# Designing an antibody Fv against a DUF4359 domain-containing protein

The target is a DUF4359 domain-containing protein from Pseudomonadota: MKWIVLLLIIAGVAGYFTRPEEAVMREAANAVLSDPQSVSEGFESVATTLAGDRAYDNYYVAAKYNVTLDNQPVVTCWGAFTQVQCNRAADTRTGG

The starting Fv, numbered sequentially along each chain: VH: QVQLQESGPGLVAPSQSLSITCTVSGFSLTSSYINWVRQPPGKGLEWLGMIASTGRTLYNSALKSRLSISKDNSKSQVFLKMNSLHTDDTARYYCARIDGYAMDYWGQGTTLTVSS VL: DIVLTQSPASLSASVGETVTITCRASGNIYNFLAWYQQKQGKSPQLLVYSAKYLADGVPSRFSGSGSGTQYSLKINSLQPEDFGSYYCQHYYGKPITFGGGTKLEIK

Folding the sequences together gives this model.
């Protein structure tokens, strides 16, 4: 029981100090945007770099980096323990 | 076929205002981004601004106080207006569409000369 | 604003030569870079987008490369129709800016 609590405290402290910073997550999101897989994604990427919005949300042991266009998600990244994983949403012009 | 064509006054006196119209065909202004770019004689390209599919505008910061971009989606027209003209505003003015990846379609341009 | 610096400003070369034009950005533009060709008296035409992909109809003797702040356009085996001016342009953030241009002339 008590060493489970100790392990959670250690994991929380480690997570806090290894949470990726905004610049790291921005670079990961830009890598996804700069390598579109279709013409539709290409247009979305250009539109997103010109008129899109970006947000970094700090959740202490993790962070979220969200890239949106017209309030629709384009790229969402999650970061924790020095790792960043990004997902590209379906083309925002089709609502997906 | 995608086409863009600029039309403007050709010659304007200093301190007056410019209005140039870009008429498009073969695509919808509700799904495209239109840019304005100018080129002084013998010089390079200068981005002026753009109007997004939603009507949102962005401007070159050096010219923002003198520029206005608007559009009429039903007429397939984009408008560039510039106030307080100077002789160094003499240039060829282009409209260009962003499609997919970059400015892939350009109009032929219209020449503006600012001279007394 | 991100400034694009092209070099050289002008270049003389013979048909059949290989030339390279460079574009340096004042900040990271993450491969959001295009290259345009403009022949005398004509509108610019897109050659390369996303730093490295050829636009439709562009001959394979053109190639783009680079990353971060350093980008290049290479033209292998120059043809008579390749002479003119070349511009880089970024589209990472606002405003869009162009390089100063490179004039490619026949030697």
């Amino acid at each position: 029981m008590k060493w489970i609590v100790l392990l959670l405290i250690i994991a929380g402290v480690a997570g806090y100090f290894t949470r990726p910073e905004e610049a790291v997550m921005r670079e990961a999101a830009n890598a996804v945007l700069s390598d579109p897989q279709s013409v539709s994604e290409g247009f979305e990427s250009v539109a997103t770099t010109l008129a899109g919005d970006r947000a970094y949300d700090n959740y202490y042991v993790a962070a979220k980096y969200n890239v949106t266009l017209d309030n629709q998600p384009v790229v969402t990244c999650w970061g924790a323990f020095t790792q960043v994983q990004c997902n590209r949403a379906a083309d925002t012009r089709t609502g997906g | 076929q995608v086409q863009l064509q600029e039309s403007g006054p050709g010659l304007v006196a200093p301190s007056q205002s410019l209005s140039i119209t870009c008429t498009v065909s073969g695509f919808s202004l509700t799904s495209s981004y239109i840019n304005w770019v100018r080129q002084p004689p013998g010089k390079g390209l200068e981005w002026l601004g753009m109007i997004a599919s939603t009507g949102r505008t962005l401007y070159n910061s050096a010219l923002k106080s003198r520029l206005s971009i608007s559009k009429d989606n039903s007429k397939s027209q984009v408008f560039l207006k510039m106030n307080s003209l100077h002789t160094d505003d003499t240039a060829r003015y282009y409209c260009a569409r962003i499609d997919g990846y970059a400015m892939d379609y350009w109009g032929q341009g219209t020449t503006l000369t600012v001279s007394s | 604003d991100i400034v694009l610096t092209q070099s050289p400003a002008s270049l003389s070369a013979s048909v059949g030569e290989t030339v390279t034009i460079t574009c340096r950005a004042s900040g990271n533009i993450y491969n959001f870079l295009a290259w345009y060709q403009q022949k005398q008296g004509k509108s610019p035409q897109l050659l390369v987008y996303s730093a490295k992909y050829l636009a439709d109809g562009v001959p394979s003797r053109f190639s783009g490369s680079g990353s971060g702040t350093q980008y290049s356009l290479k033209i292998n085996s120059l043809q008579p129709e390749d002479f003119g001016s070349y511009y880089c342009q970024h589209y990472y953030g606002k405003p869009i800016t162009f390089g100063g241009g490179t004039k490619l002339e026949i030697k």

Every structure and every change in binding described here is a computed prediction, not a measurement.

## The light-chain loops

Round 1. Light Tyr30, in CDR-L1, rests against Glu27 and Asn30 on a target helix. What does light Tyr30→Ile do?

Prediction: The substitution is very harmful, and the variant has no reliable binding pose. A short, branched side chain probably cannot cover the helix surface as the flat ring does.

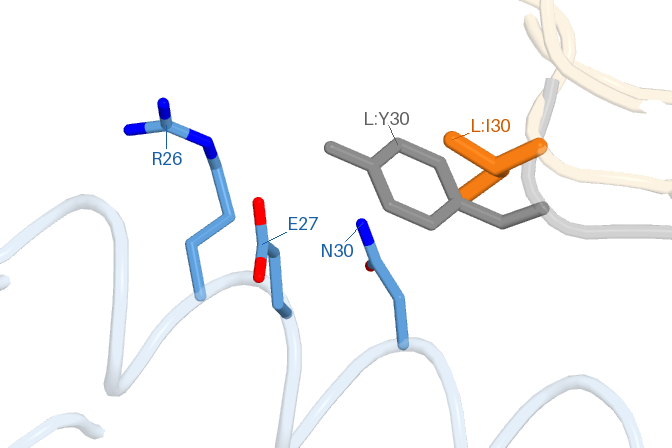
Light Tyr30→Ile beside target Arg26, Glu27 and Asn30, with the old side chain gray, the new one orange and target residues blue. Each close-up shows one of several predicted models, with close polar atoms joined by dashes; the discussion ignores those that don't recur across predictions.

Round 2. Light Gly93, in CDR-L3, makes a backbone-to-backbone hydrogen bond with target Thr49. How does light Gly93→Arg fare?

Prediction: It destabilizes the complex, leaving its geometry uncertain. Where two backbones come this close, there may be too little room for arginine.

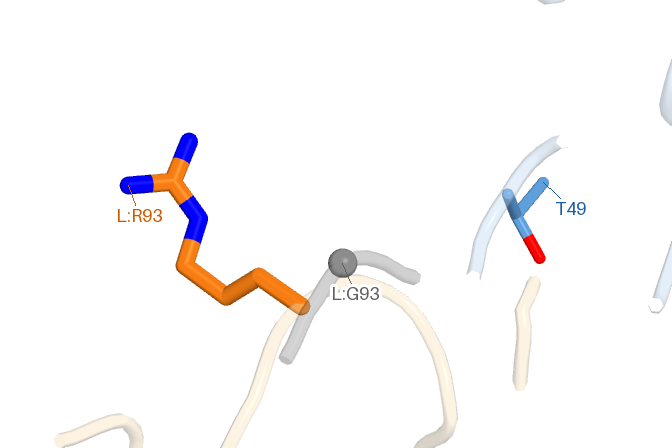
Light Gly93→Arg, overlaid on the earlier pose near target Thr49.

## The heavy-chain loops and CDR-L3

Round 3. In CDR-H3, heavy Gly100 shares a backbone hydrogen bond with target Phe43. Heavy Tyr101 lies against target Pro36, Val39 and Gly42 and bonds to the Val39 backbone. What follows from heavy Gly100→Ala + Tyr101→Ser?

Prediction: The pair is damaging, and no dependable pose emerges. Serine may give up the ring's packing, or alanine may strain the loop.

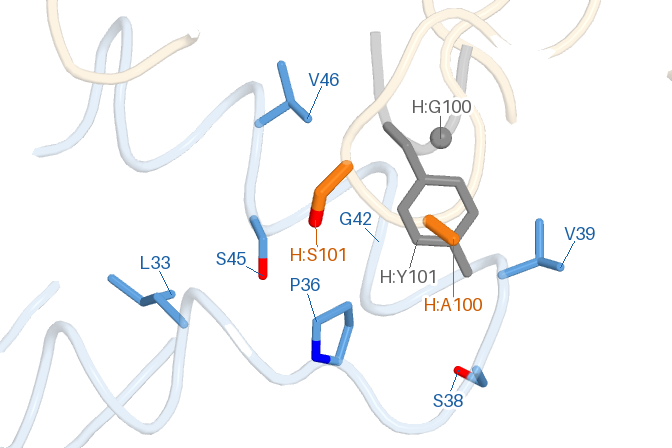
Heavy Gly100→Ala + Tyr101→Ser near target Pro36, Val39, Gly42 and Val46.

Round 4. Heavy Leu58 and light Lys94 graze target Leu50, while light Asn31 brushes target Ser34. What about heavy Leu58→Tyr + light Asn31→Gln + light Lys94→Arg?

Prediction: The set is highly advantageous and becomes the best design so far. Heavy Tyr58 packs against target Ala51, light Arg94 hydrogen-bonds to the backbone of target Leu50, and light Gln31 stays marginal.

Elsewhere, heavy Ile98 and Tyr101 gain packing against target Phe43 and Ser38, respectively. Light Ser50 gains a bond to the backbone of target Ser34, while heavy Arg56 loses its bond to target Ala51. The new ring and arginine plausibly secure this end of the target helix, though no substitution can be credited alone.

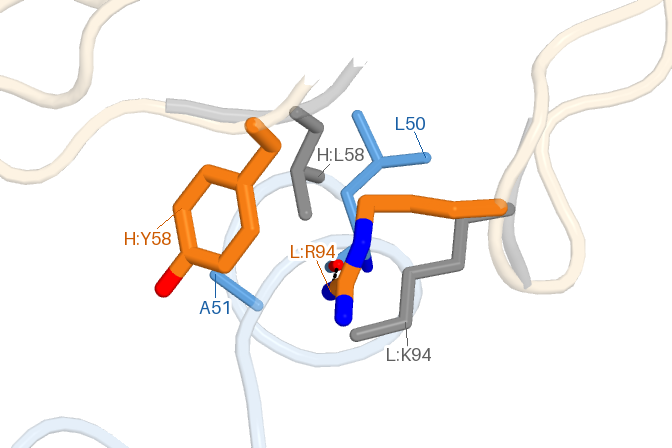
Heavy Leu58→Tyr + light Lys94→Arg beside target Leu50 and Ala51.

Round 5. With heavy Tyr58 now on target Ala51 and light Arg94 bonded to target Leu50, what comes of heavy Tyr58→Phe + light Arg94→Asn?

Prediction: This is harmful. Phenylalanine keeps the packing, but asparagine finds no lasting contact. Heavy Tyr101 also loses its packing on target Ser38 and its bonds to the Ser38 and Val39 backbones. Asparagine's shorter reach is a likely cause, although the missing tyrosine hydroxyl could matter too.

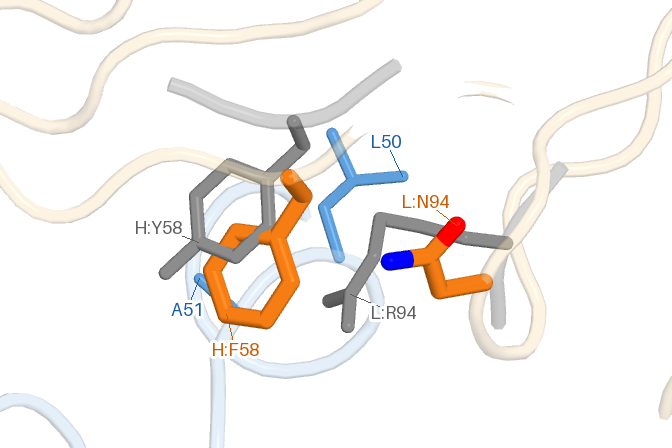
Heavy Tyr58→Phe + light Arg94→Asn beside target Leu50 and Ala51.

Round 6. Light Tyr92 both packs against target Asn30 and hydrogen-bonds to it. What is the effect of light Tyr92→Asp?

Prediction: The complex is strongly destabilized, and the variant cannot be placed reliably. Aspartate can accept hydrogen bonds, but it probably lacks the reach and surface to replace the ring.

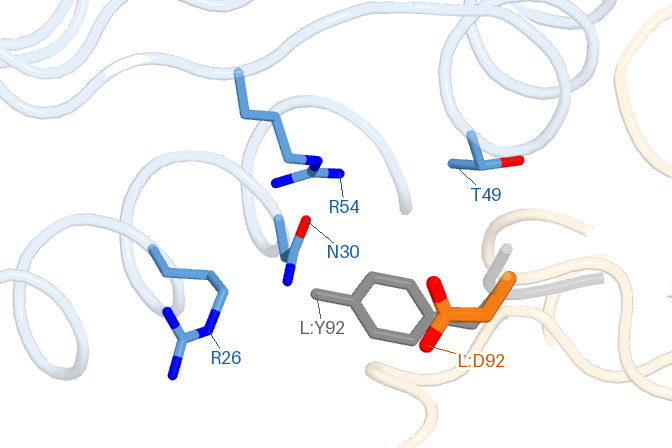
Light Tyr92→Asp, overlaid on the earlier pose near target Arg26, Asn30, Thr49 and Arg54.

## Around target Ser34 and Pro36

Round 7. Heavy Ser31 and Ser32 skim target Phe43, and light Ser50 bonds to the backbone of target Ser34. How does heavy Ser31→Gly + heavy Ser32→Ile + light Ser50→Asp turn out?

Prediction: It is very damaging, with no trustworthy pose. Aspartate may sit poorly beside a backbone carbonyl, or the heavy-chain substitutions may reshape CDR-H1.

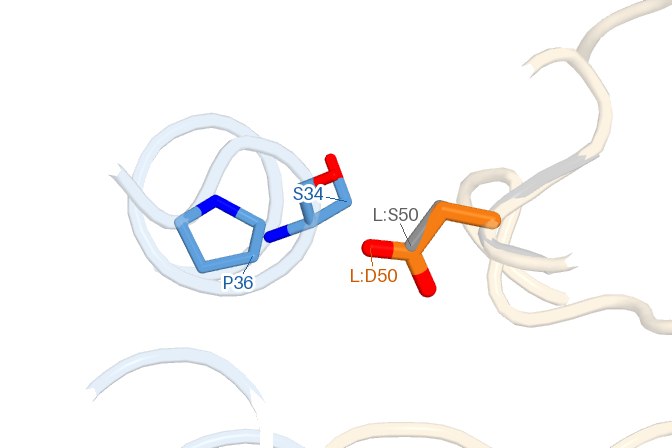
Light Ser50→Asp, overlaid on the earlier pose near target Ser34 and Pro36.

Round 8. Heavy Tyr101 covers target Pro36, Ser38, Val39 and Gly42. Light Tyr30 meets target Glu27 and Asn30, and light Phe32 meets target Asn30, Leu33, Ser34 and Thr49. What happens with heavy Tyr101→Glu + light Tyr30→Trp + light Phe32→Val?

Prediction: Together they are severely harmful, and the new contacts cannot be established. Replacing three fitted rings with a charge, a bigger ring and a small branch probably disrupts a broad area of packing.

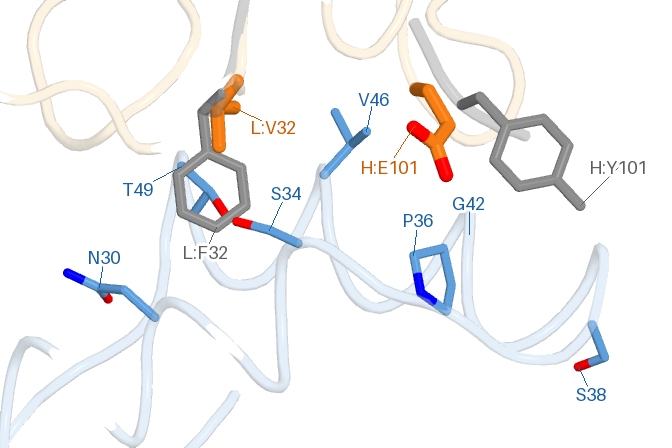
Heavy Tyr101→Glu + light Phe32→Val near target Asn30, Ser34, Pro36, Gly42 and Thr49.

## Along the target helix at Phe43 and Val46

Round 9. Heavy Ala102 only just reaches target Val46. What does heavy Ala102→Ile bring?

Prediction: It is helpful and is carried forward. Isoleucine still only grazes target Val46, and heavy Tyr101 loses its bond to the backbone of target Ser38, so the contacts do not explain the gain.

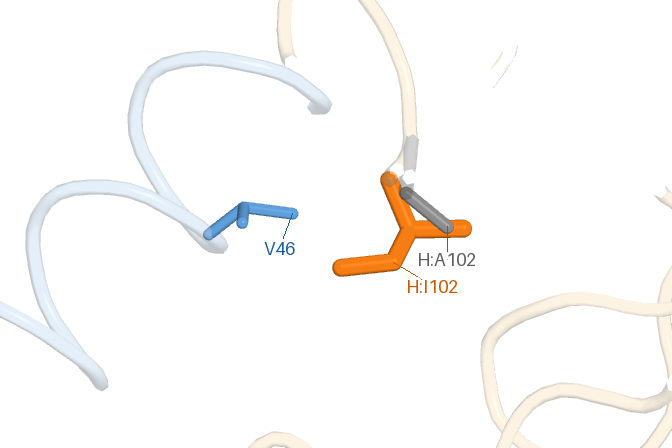
Heavy Ala102→Ile beside target Val46.

Round 10. Heavy Ile98 presses on target Phe43 and Val46, heavy Asp99 brushes target Phe43 and Arg93, and light Gly93 bonds to target Thr49. Where does heavy Ile98→Asn + heavy Asp99→Ile + light Gly93→Asp lead?

Prediction: It greatly destabilizes the complex, and the pose is unresolved. Plausible costs are a polar group on a hydrophobic patch and a charge close to the target backbone.

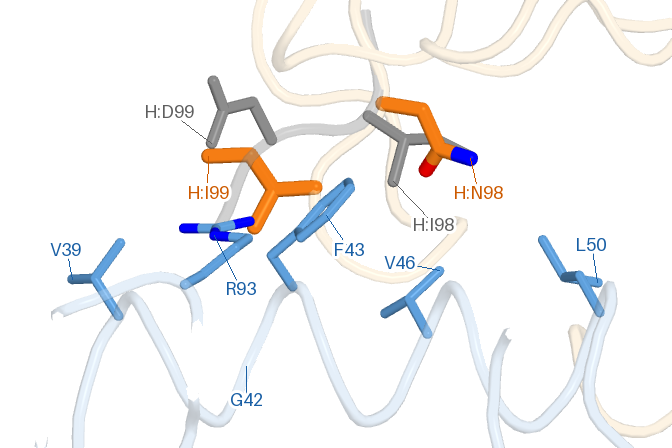
Heavy Ile98→Asn + Asp99→Ile, overlaid on the earlier pose near target Phe43, Val46 and Arg93.

Round 11. Heavy Gly100 bonds to the backbone of target Phe43, while light Phe32 sits among target Asn30, Leu33, Ser34 and Thr49. What should we expect from heavy Gly100→Ile + light Phe32→Arg?

Prediction: The pair is highly damaging and yields no credible pose. Isoleucine may crowd the backbone contact, and arginine may bury a charge where a nonpolar ring fits.

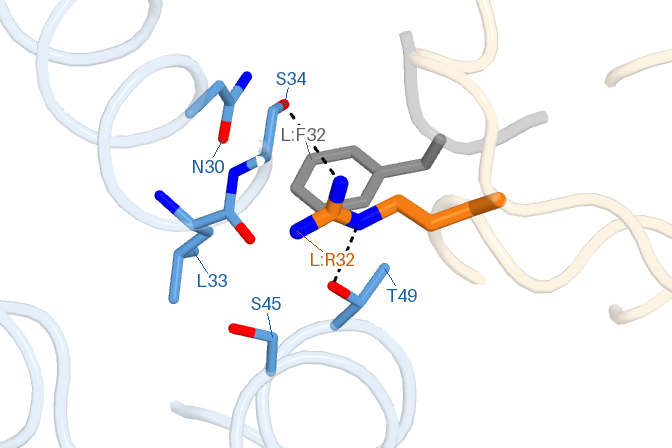
Light Phe32→Arg among target Asn30, Leu33, Ser34, Ser45 and Thr49.

## The edges of the site

Round 12. Heavy Thr54 lightly touches target Asp70, heavy Asp99 skims target Phe43 and Arg93, and light Gly93 holds its backbone bond with target Thr49. What about heavy Thr54→His + heavy Asp99→Phe + light Gly93→Ser?

Prediction: The set is tolerated but brings no clear gain, so it is not kept. Heavy His54 hydrogen-bonds to target Asp70, heavy Phe99 packs against target Val39, and light Arg94 gains packing on target Leu50. Light Ser93 loses the backbone bond and merely brushes target Thr49 and Leu50. The gains and the loss may cancel.

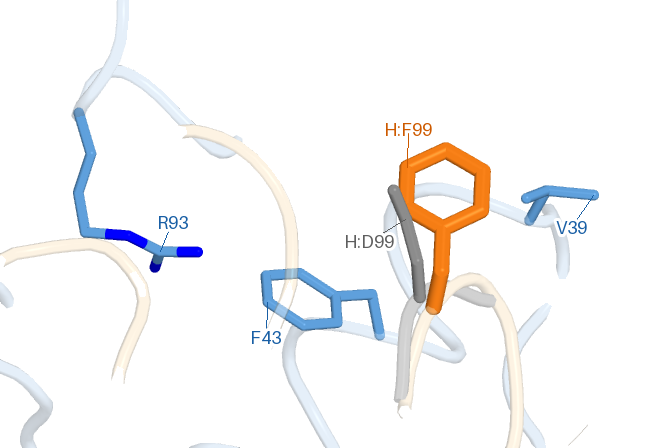
Heavy Asp99→Phe near target Val39, Phe43 and Arg93.

Round 13. Heavy Arg56 now has no stable partner on the target, and light Ser50 bonds to the backbone of target Ser34. How does heavy Arg56→Lys + light Ser50→Leu fare?

Prediction: The pair stabilizes the complex and gives the best design so far. Heavy Lys56 remains unengaged. Light Leu50 trades the hydrogen bond for packing against target Ser34 and Pro36, and light Tyr53 loses its bond to target Asp35. Nonpolar contact with the proline may outweigh those bonds, though the lysine could also contribute.

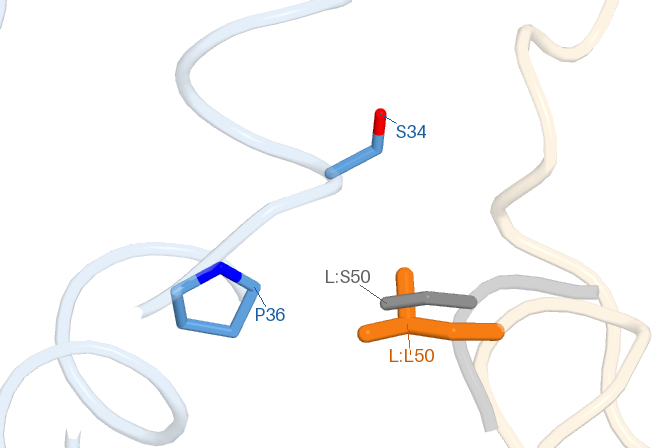
Light Ser50→Leu beside target Ser34 and Pro36.

## CDR-H3 and CDR-L3

Round 14. In the best design so far, heavy Tyr101 makes only glancing contact with target Val39 and Val46. What does heavy Tyr101→Gln do?

Prediction: It is harmful. Glutamine makes no persistent contact, and target Phe43 loses both its packing with heavy Ile98 and its backbone bond with heavy Gly100. The ring may therefore brace the loop even when it touches little itself.

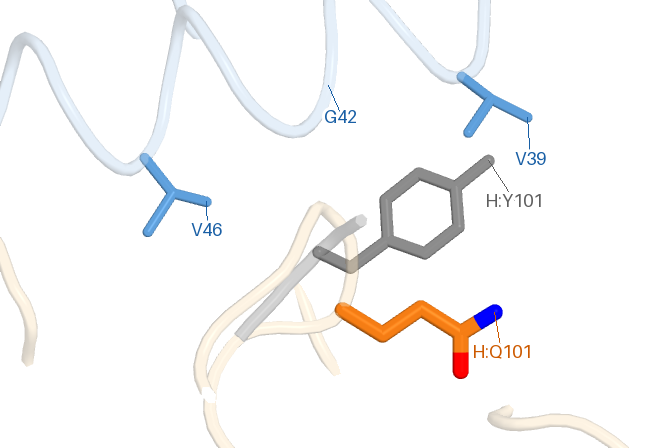
Heavy Tyr101→Gln near target Val39, Gly42 and Val46.

Round 15. Heavy Ile98 lies on target Phe43 and Val46, while heavy Gly100 and light Arg94 bond to the backbones of target Phe43 and Leu50, respectively. What results from heavy Ile98→His + heavy Gly100→Tyr + light Arg94→Glu?

Prediction: The combination is very damaging, with no settled pose. Glutamate's side chain cannot donate arginine's hydrogen bond, and the two new rings may crowd the target helix.

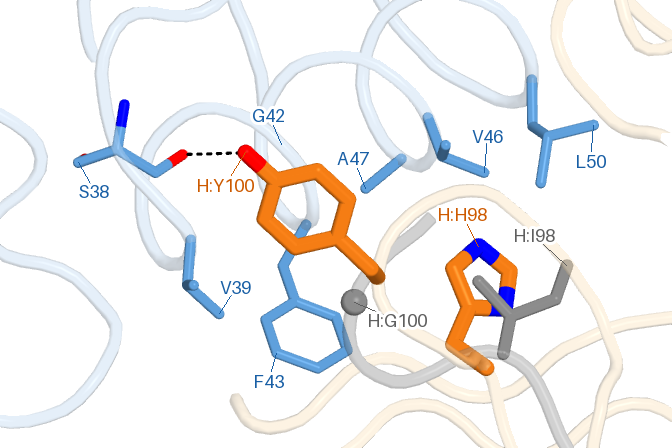
Heavy Ile98→His + Gly100→Tyr near target Val39, Gly42, Phe43 and Val46.

Round 16. Light Tyr91 rests on target Val46 and, like light Gly93, bonds through its backbone to target Thr49. Light Tyr92 holds target Asn30. What follows from light Tyr91→Trp + Tyr92→Phe + Gly93→Arg?

Prediction: The complex is sharply destabilized, and its arrangement is unclear. Arginine is already harmful alone in round 2, and the bigger ring and lost hydroxyl may add to the cost.

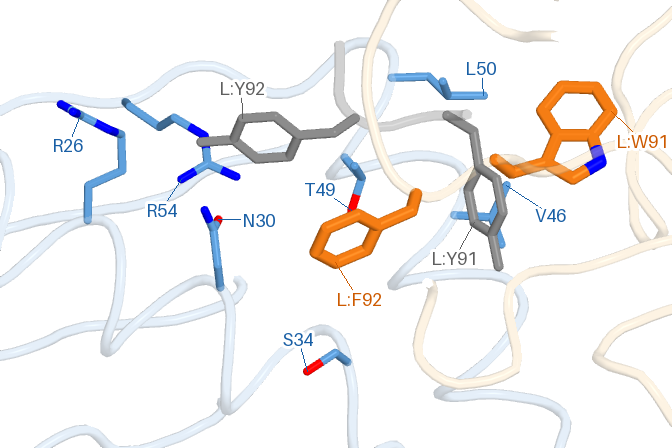
Light Tyr91→Trp + Tyr92→Phe near target Asn30, Val46, Thr49 and Leu50.

## What the target wants from a binder

The best design overall combines rounds 4, 9 and 13 and is predicted to bind far better than the start: VH: QVQLQESGPGLVAPSQSLSITCTVSGFSLTSSYINWVRQPPGKGLEWLGMIASTGKTYYNSALKSRLSISKDNSKSQVFLKMNSLHTDDTARYYCARIDGYIMDYWGQGTTLTVSS VL: DIVLTQSPASLSASVGETVTITCRASGNIYQFLAWYQQKQGKSPQLLVYLAKYLADGVPSRFSGSGSGTQYSLKINSLQPEDFGSYYCQHYYGRPITFGGGTKLEIK

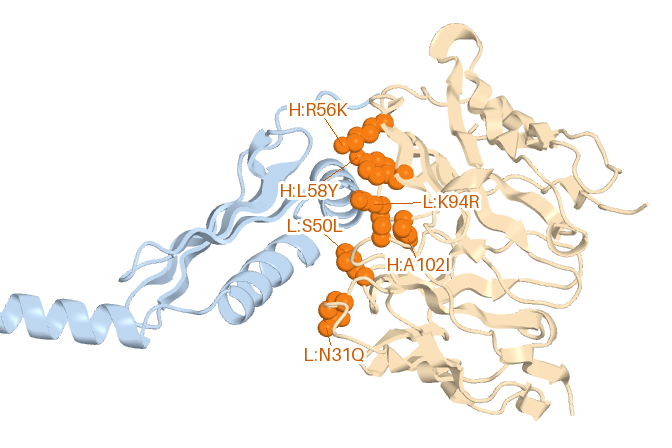
The final complex, with the target pale blue, the binder pale orange and side chains that differ from the start as orange spheres.

The predictions favor nonpolar cover for target Phe43, Val46, Ala47 and Leu50, supplied by heavy Tyr33, Met50 and Ile98 and light Tyr91 and Ile96. Around target Asn30, they favor the aromatic rings of light Tyr30, Phe32 and Tyr92. Glycine suits heavy 100 and light 93, where the backbones meet, and heavy Tyr101 appears to support CDR-H3.

The favored design also has tyrosine at heavy 58 against target Ala51, a long hydrogen-bond donor at light 94, and leucine at light 50 beside target Pro36, although each arrives alongside other substitutions. Only heavy Ile102 is predicted to help in isolation.

The predictions argue against shrinking the interface rings or putting bulky side chains at the two glycines. Designs with an acidic residue at light 50, 92, 93 or 94, or at heavy 101, are all disfavored, though only at light 92 is that substitution tested alone.